A loop histidine, flanked in sequence by an arginine and a leucine, marked the site examined on the target, a bacterial Rieske domain-containing protein. An 87-residue minibinder was edited against this target, and each mutant was compared with the reference, the best design up to that point. All structures, contacts and outcomes came from computational predictions assessed at the binding interface, and none was measured.

Target sequence: MTGAEKGWTLRPQAPSIGTVLGPIGQWADGAAREFVFGAGLNAFRMLVVRKGSRVFGYVNLCPHYSLPLNVRADEFLSRDGARIMCRRHLAIFTVEDGMCIDGACIGAALDCVPLQIDPEGQVVIG

Starting binder sequence: DDDDYFEDDDYDLPESDFDFSPREARAFLRTARRQLRRLGLSRRGRRLLRRFRRALRRFAKNPRSARNRRALRRAAKGIAKYILRYQ

Folding the sequences together gives this model.
């Protein structure tokens, strides 16, 4: 089941499939960046994590509280880069599938935004 | 005595972000203990945990008390700020 079937596209101000986020080289290995689409209180916020030659995208909302995961810009990961961490409630999610493995929302998952890397090295939604 | 320009305010963690049910607060405690142990569990880390456990006991007895909710949120914020600074 892909992320497109989970309704991230139905969220307010969601970007179009095919939106280009930038070259993969803009991320250091193990880095995360936030992207914001639209404006106001219901702007669409997502994070992109790079792990080696792969990238992983998620809506920036904790599944239990519907709050952003981060407090400071782009600070989404545990210190060792191995996990996504909610800075507010310390919930821990896997990078590869967004599953909560520690904290109050075990069994829940981040809402996936599927990503591809095109032949020119650009990270693309879809 | 109000000094809004301190660098420590860069960790903007509104207390409302730490609004827990009793079950969620116990889960927070388990994760906080794990993370603080990974950091070496300093004297300050142990004090922060004791403060949170005390607040949790009171909160669990009366979760609707605004005083108990506020004390728990402040204790959680203290732990989160410590972990964010040193993680």
């Amino acid at each position: 089941m892909t992320g497109a079937e989970k309704g991230w596209t139905l969220r307010p101000q969601a970007p179009s499939i095919g939106t280009v986020l930038g070259p993969i080289g803009q991320w250091a290995d193990g880095a995360a960046r936030e992207f914001v689409f639209g404006a106001g209180l219901n702007a669409f916020r997502m994070l992109v994590v790079r792990k080696g030659s792969r990238v992983f995208g998620y809506v920036n909302l904790c599944p239990h509280y519907s709050l952003p995961l981060n407090v400071r810009a782009d600070e989404f990961l545990s210190r060792d880069g191995a996990r996504i961490m909610c800075r507010r409630h310390l919930a821990i999610f896997t990078v590869e599938d967004g599953m909560c493995i520690d904290g109050a929302c075990i069994g829940a998952a981040l809402d996936c935004v599927p990503l591809q890397i095109d032949p020119e090295g650009q990270v693309v939604i879809g | 005595d109000d000094d809004d320009y301190f660098e420590d305010d860069d960790y903007d963690l509104p207390e409302s972000d730490f609004d827990f049910s009793p079950r969620e607060a116990r889960a927070f405690l388990r994760t906080a203990r794990r993370q603080l142990r990974r950091l070496g569990l300093s004297r300050r880390g142990r004090r922060l945990l004791r403060r949170f456990r005390r607040a949790l006991r009171r909160f669990a007895k009366n979760p609707r008390s605004a005083r108990n909710r506020r004390a728990l949120r402040r204790a959680a914020k203290g732990i989160a700020k410590y972990i964010l600074r040193y993680q």

The first mutant combined D17W, in a binder loop, with E24Q, in helix 2, and the verdict was a predicted loss. Neither it nor the starting design could be placed reliably on the target, so no contact explained the difference.

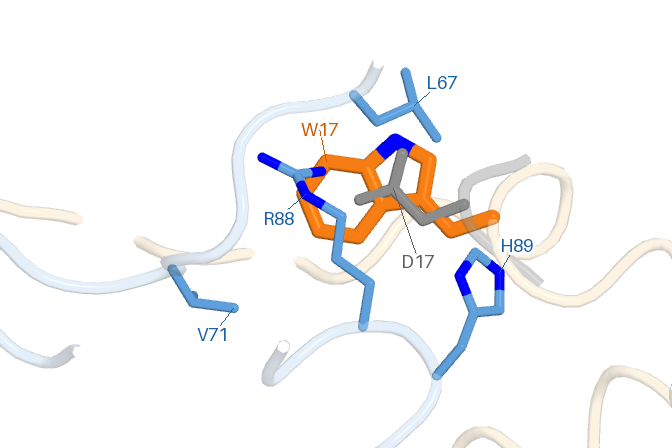
Binder edit D17W near target L67, V71, R88 and H89, with the old side chain in gray, the new one in orange and target residues in blue. Each close-up shows one of several predicted models, with close polar atoms joined by dashes; the text counts only contacts that most of the models share.

The loop edits Y11D and D19W, together with E24Q and T31E in helix 2, gave a predicted impairment. They redistributed acidic and aromatic side chains, but the binding mode remained uncertain and the cause could not be traced.

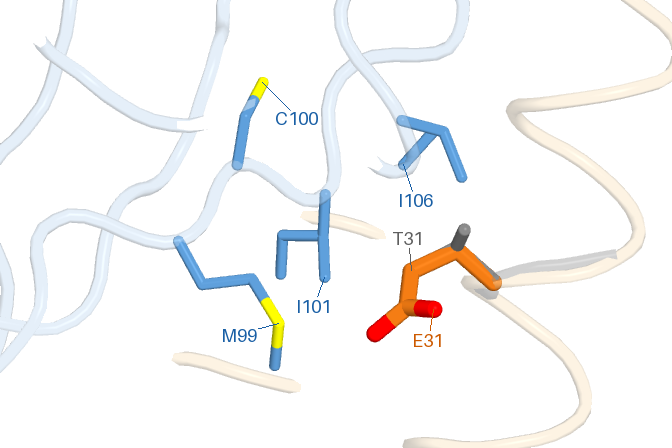
T31E near target M99, C100, I101 and I106, with the old binder laid onto the new pose.

Computationally, the binder carrying D17A in the loop, E24R and F28L in helix 2, and Y86W in helix 4 bound less favorably than the reference. Its net charge was more positive, but again there was no dependable complex to interpret.

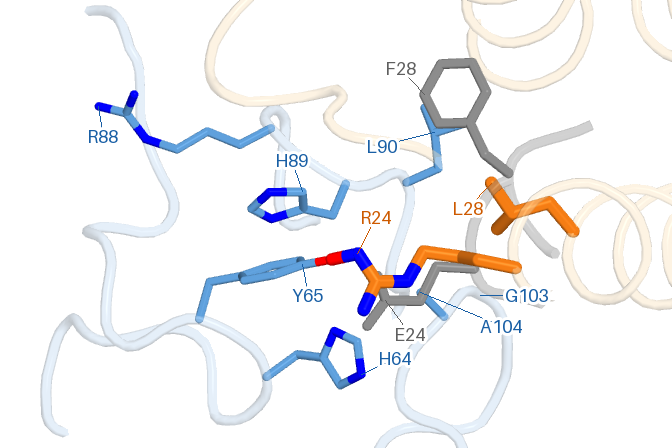
E24R and F28L with target H64, Y65, R88, H89, L90, G103 and A104.

For Y11R in the loop with A80L in helix 4, the computed verdict was neutral. The added charge and hydrophobic bulk left the binder's position unresolved, and the starting design remained the reference.

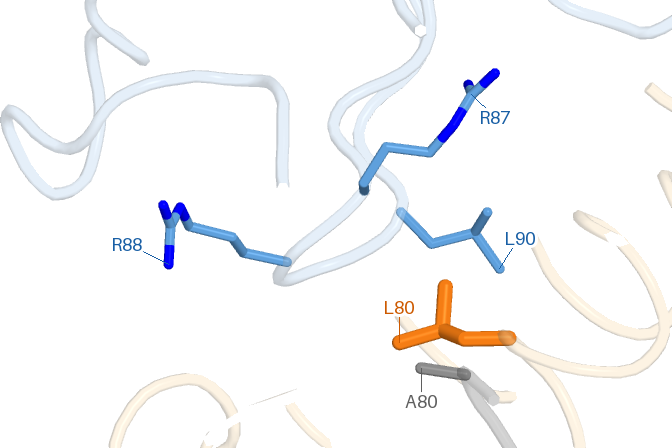
A80L beside target R87, R88 and L90.

E24D and T31V, both in helix 2, produced a predicted improvement, and a well-defined complex appeared. Binder D24, one methylene shorter than glutamate, hydrogen-bonded to target H64 and Y65 and lay against Y65 and A104. Binder V31, with a methyl in place of the threonine hydroxyl, rested on target L90, D102 and G103. A short acceptor plausibly suited the two polar rings, and a small nonpolar group the leucine, although the edits were not tested separately. This mutant became the reference.

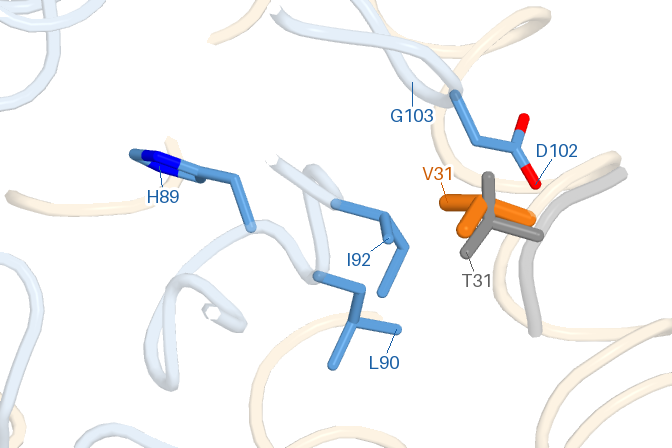
T31V among target H89, L90, I92, D102 and G103.

The mutant with F20W in the loop and F28L in helix 2 was predicted to bind far less favorably than the reference. Binder F20 had leaned on target H89, and binder F28 on H89 and L90. With one ring enlarged and the other removed, the binder lost its defined position, suggesting that the fit around the histidine depended on at least one of these phenylalanines.

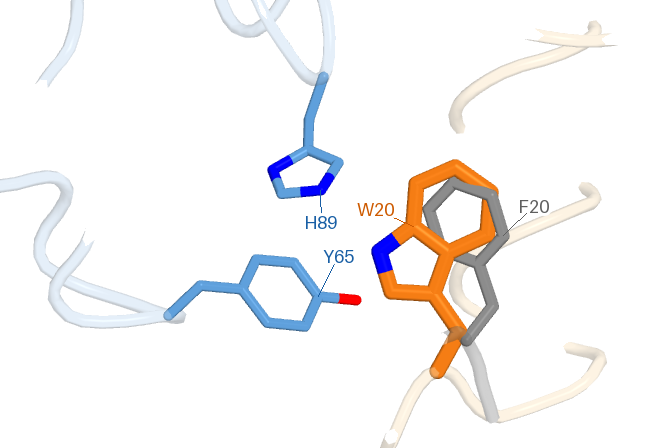
F20W near target Y65 and H89, with the mutant laid onto the earlier design's pose.

L13V and F20V in the loop, with F28M and Q35H in helix 2, were scored as a large predicted loss. Binder L13 had contacted target V71 and R88, while binder Q35 only grazed M85 and I92. No reliable complex remained. Removing both phenylalanines from around target H89 was a plausible cause, though the other edits may have contributed.

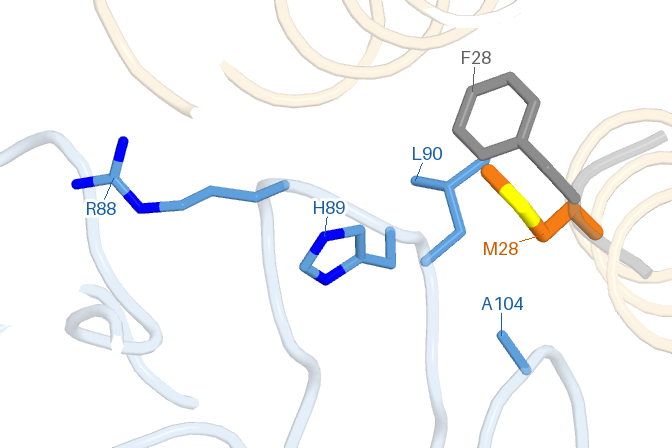
F28M with target R88, H89, L90 and A104.

V31Q in helix 2 and L84I in helix 4 caused a large modelled impairment, again leaving the placement uncertain. Glutamine put a longer, polar side chain where valine had fitted against target L90, D102 and G103. Isoleucine moved the branch point of a side chain that had met target V71 and R87. Either could have disturbed the fit.

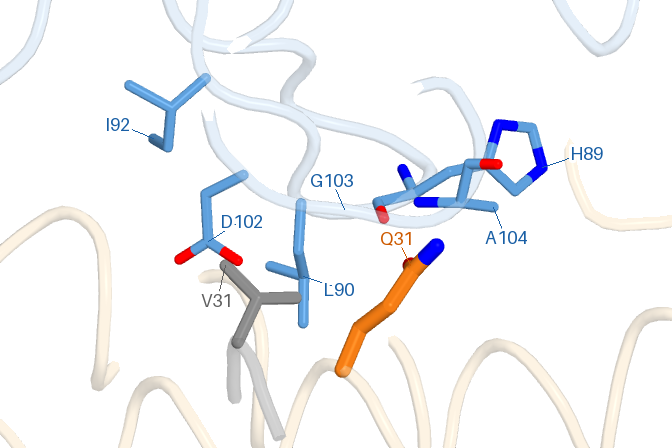
V31Q among target H89, L90, I92, D102, G103 and A104.

In the calculations, the binder carrying L13I in the loop and I83V in helix 4 bound more favorably than the reference. Binder I13 kept the contact with target V71 but gave up R88, and the smaller V83 still reached target L90. Elsewhere, binder Y11 gained a hydrogen bond to target E75, so the benefit may have come from a small adjustment of the loop. Both edits were carried forward.

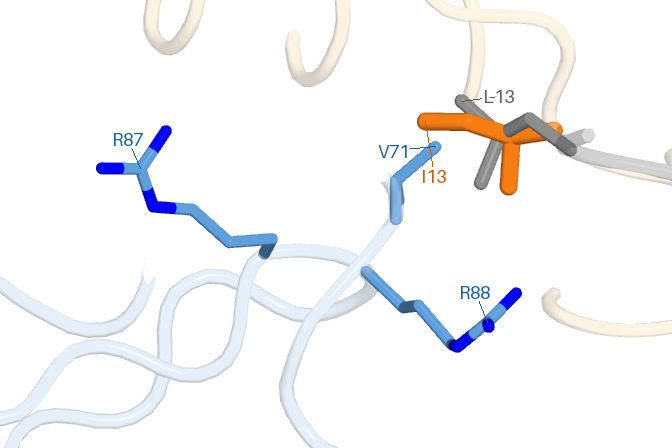
L13I beside target V71, R87 and R88.

The verdict on F18Y in the loop and K77R in helix 4 was a predicted gain. Binder Y18 preserved the ring contacts with target R88 and H89 and added a hydrogen bond to the R88 backbone. Neither lysine nor arginine at binder position 77 engaged the target consistently, which made the tyrosine hydroxyl the likelier explanation without proving it. Both edits entered the reference.

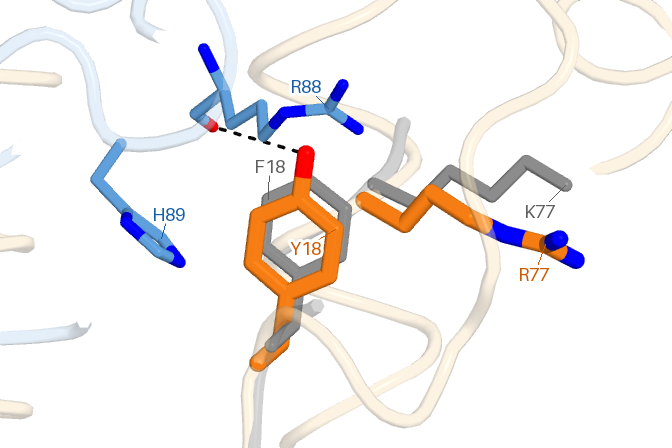
F18Y and K77R, shown with target R88 and H89.

R34M and Q35K, neighbors in helix 2, amounted to a large predicted impairment. Binder R34 had formed a salt bridge with target D102, whereas the uncharged methionine made no lasting contact. Binder K35 lay against target M85, as the glutamine had. Binder R30 took up a bridge to D102, but binder A27 left target A104, and binder Q87 lost its hydrogen bond to the target L77 backbone. The substitute bridge apparently did not make up for these changes.

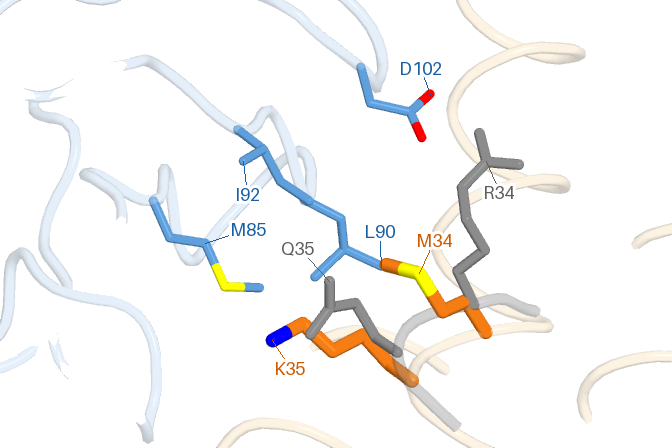
Q35K and R34M with target M85, L90, I92 and D102.

With D17E in the loop and L39F in helix 2, computed binding compared unfavorably with the reference. Binder D17 had touched target L67, formed a salt bridge with R88 and made a backbone hydrogen bond to H89. E17 kept all of these and also lay along R88. Binder F39 reached target R79 and D80, where leucine had made no stable contact. Binder R38 gained a salt bridge to target D80 and binder L84 met V71, while binder Q87 parted from S78. The contacts, mostly gains, did not explain the decline.

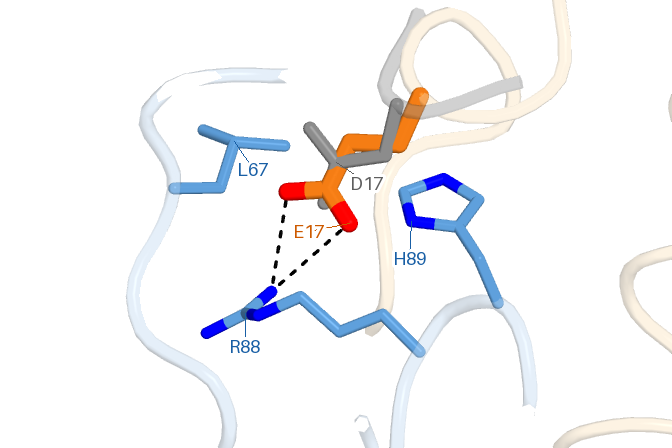
D17E beside target L67, R88 and H89.

D10P in the loop and V31L in helix 2 were scored as a large computed loss. A backbone hydrogen bond from binder D10 to target R72 gave way to simple packing by proline, which lacks an amide hydrogen and restricts the chain. Binder L31 still met target L90 and D102 but no longer G103, perhaps because it was too large to sit as valine had.

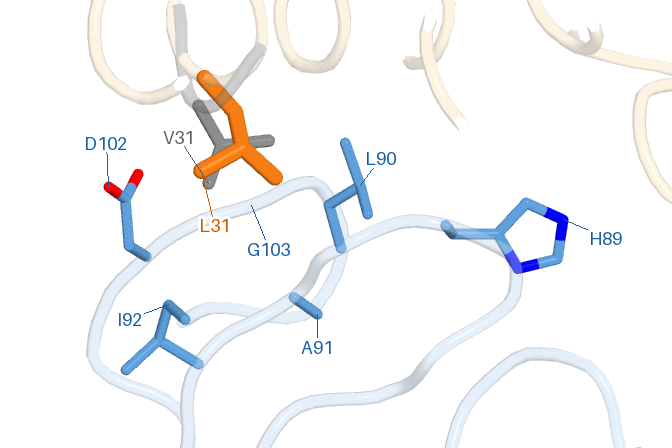
V31L among target H89, L90, A91, I92, D102 and G103.

Y18E in the loop and D24A in helix 2 brought a large predicted impairment, with no trustworthy binding mode. Glutamate removed the ring that had lain against target R88 and H89, along with its hydroxyl. Alanine had no side-chain acceptor for target H64 and Y65. Both changes probably mattered, but their shares could not be separated.

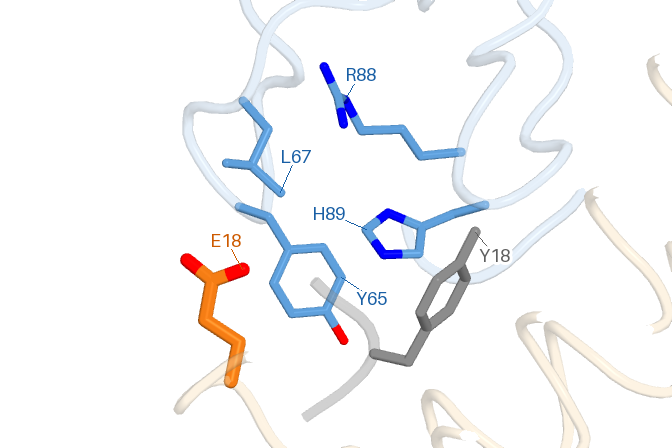
Y18E near target Y65, L67, R88 and H89, with the mutant laid onto the earlier design's pose.

Computationally, the binder pairing D10P with V31A bound less favorably than the reference. Binder P10 only brushed target R72, and A31 retained L90 but lost D102 and G103. New contacts from binder I13 and D17 to target R88, and from binder D24 to Y65, did not compensate. Because the V31L mutant had shared D10P and fallen further, position 31 appeared to tolerate a smaller side chain better than a larger one. The cost of proline alone remained unknown.

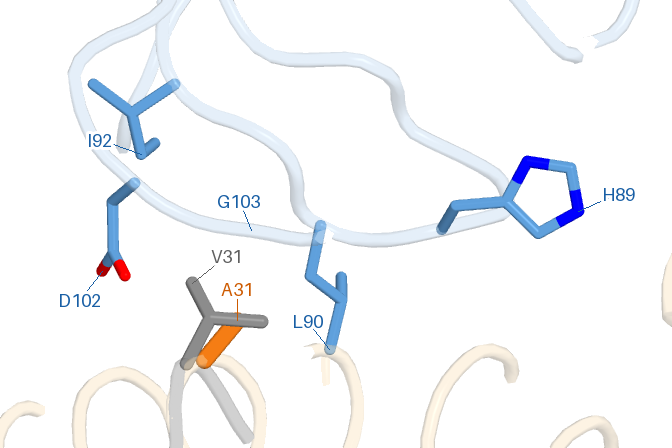
V31A among target H89, L90, I92, D102 and G103.

For D17H and Y18K in the loop, with R23Q and D24M in helix 2, the verdict was a large predicted loss. The binder could no longer be positioned with confidence. The edits removed the acid paired with target R88, put a positive charge in place of the neighboring ring, and eliminated the carboxylate that bonded to target H64 and Y65. Binder R23 had only skimmed target A104, so its replacement probably mattered less.

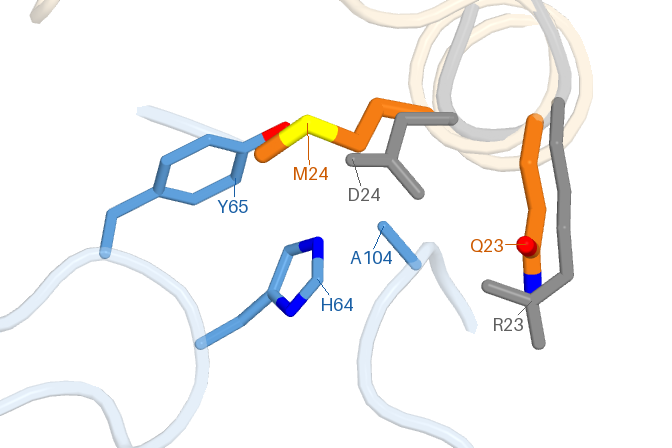
D24M and R23Q near target H64, Y65 and A104, with the mutant laid onto the earlier design's pose.

D19N and S21T in the loop, with N68A and Y86N in helix 4, yielded a predicted improvement. Binder residue 19 grazed target Y65 before and after, and residues 21 and 68 made no persistent contact in either form. Binder N86 lightly touched target R79, where tyrosine had found no steady partner. Its neighbor Q87 moved its hydrogen bond from the backbone of target L77 to that of R79 and left S78. That shift may have helped, but the contacts singled out no edit. All four were kept.

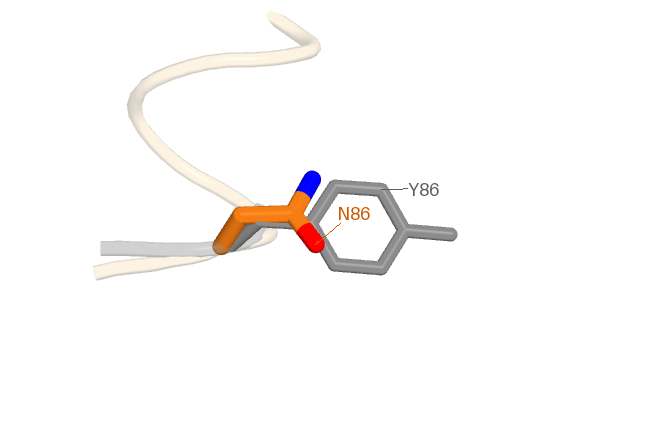
Y86N, with no target residue close enough to be drawn.

This last mutant was the best design overall, with a confidently modelled interface and a far better predicted standing than the start. It carried L13I, F18Y, D19N, S21T, E24D, T31V, N68A, K77R, I83V and Y86N.

Final binder sequence: DDDDYFEDDDYDIPESDYNFTPRDARAFLRVARRQLRRLGLSRRGRRLLRRFRRALRRFAKNPRSARARRALRRAARGIAKYVLRNQ

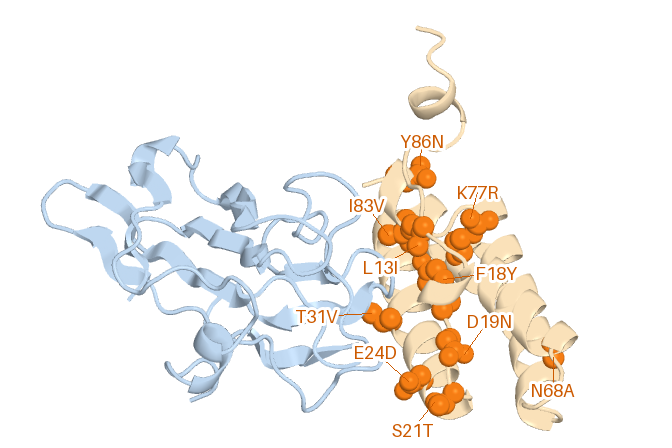
The whole final complex, with the target in pale blue, the binder in pale orange and side chains that differ from the start as orange spheres.

Taken together, the predictions favored a binder that surrounded target R88, H89 and L90 with aromatic rings: tyrosine at binder position 18, able also to bond to the target backbone, and phenylalanines at 20 and 28. Around these they favored aspartate at 17 for target R88, aspartate at 24 for H64 and Y65, and arginine at 34 for D102. Binder position 31 fared best with a compact, nonpolar valine against target L90 and G103. Binder I13, A27, V83 and L84 supplied further aliphatic packing and Q35 met target M85, while binder Y11 and Q87 hydrogen-bonded to target E75 and the R79 backbone, respectively.

The predictions disfavored mutants that replaced the central rings, removed the charges at binder positions 17, 24 or 34, or placed a larger or polar side chain at 31. Alanine at 31 combined with proline at 10 also fell short, and extra peripheral contacts did not by themselves signal improvement. Because every mutant carried several edits, these preferences for single positions remained inferences.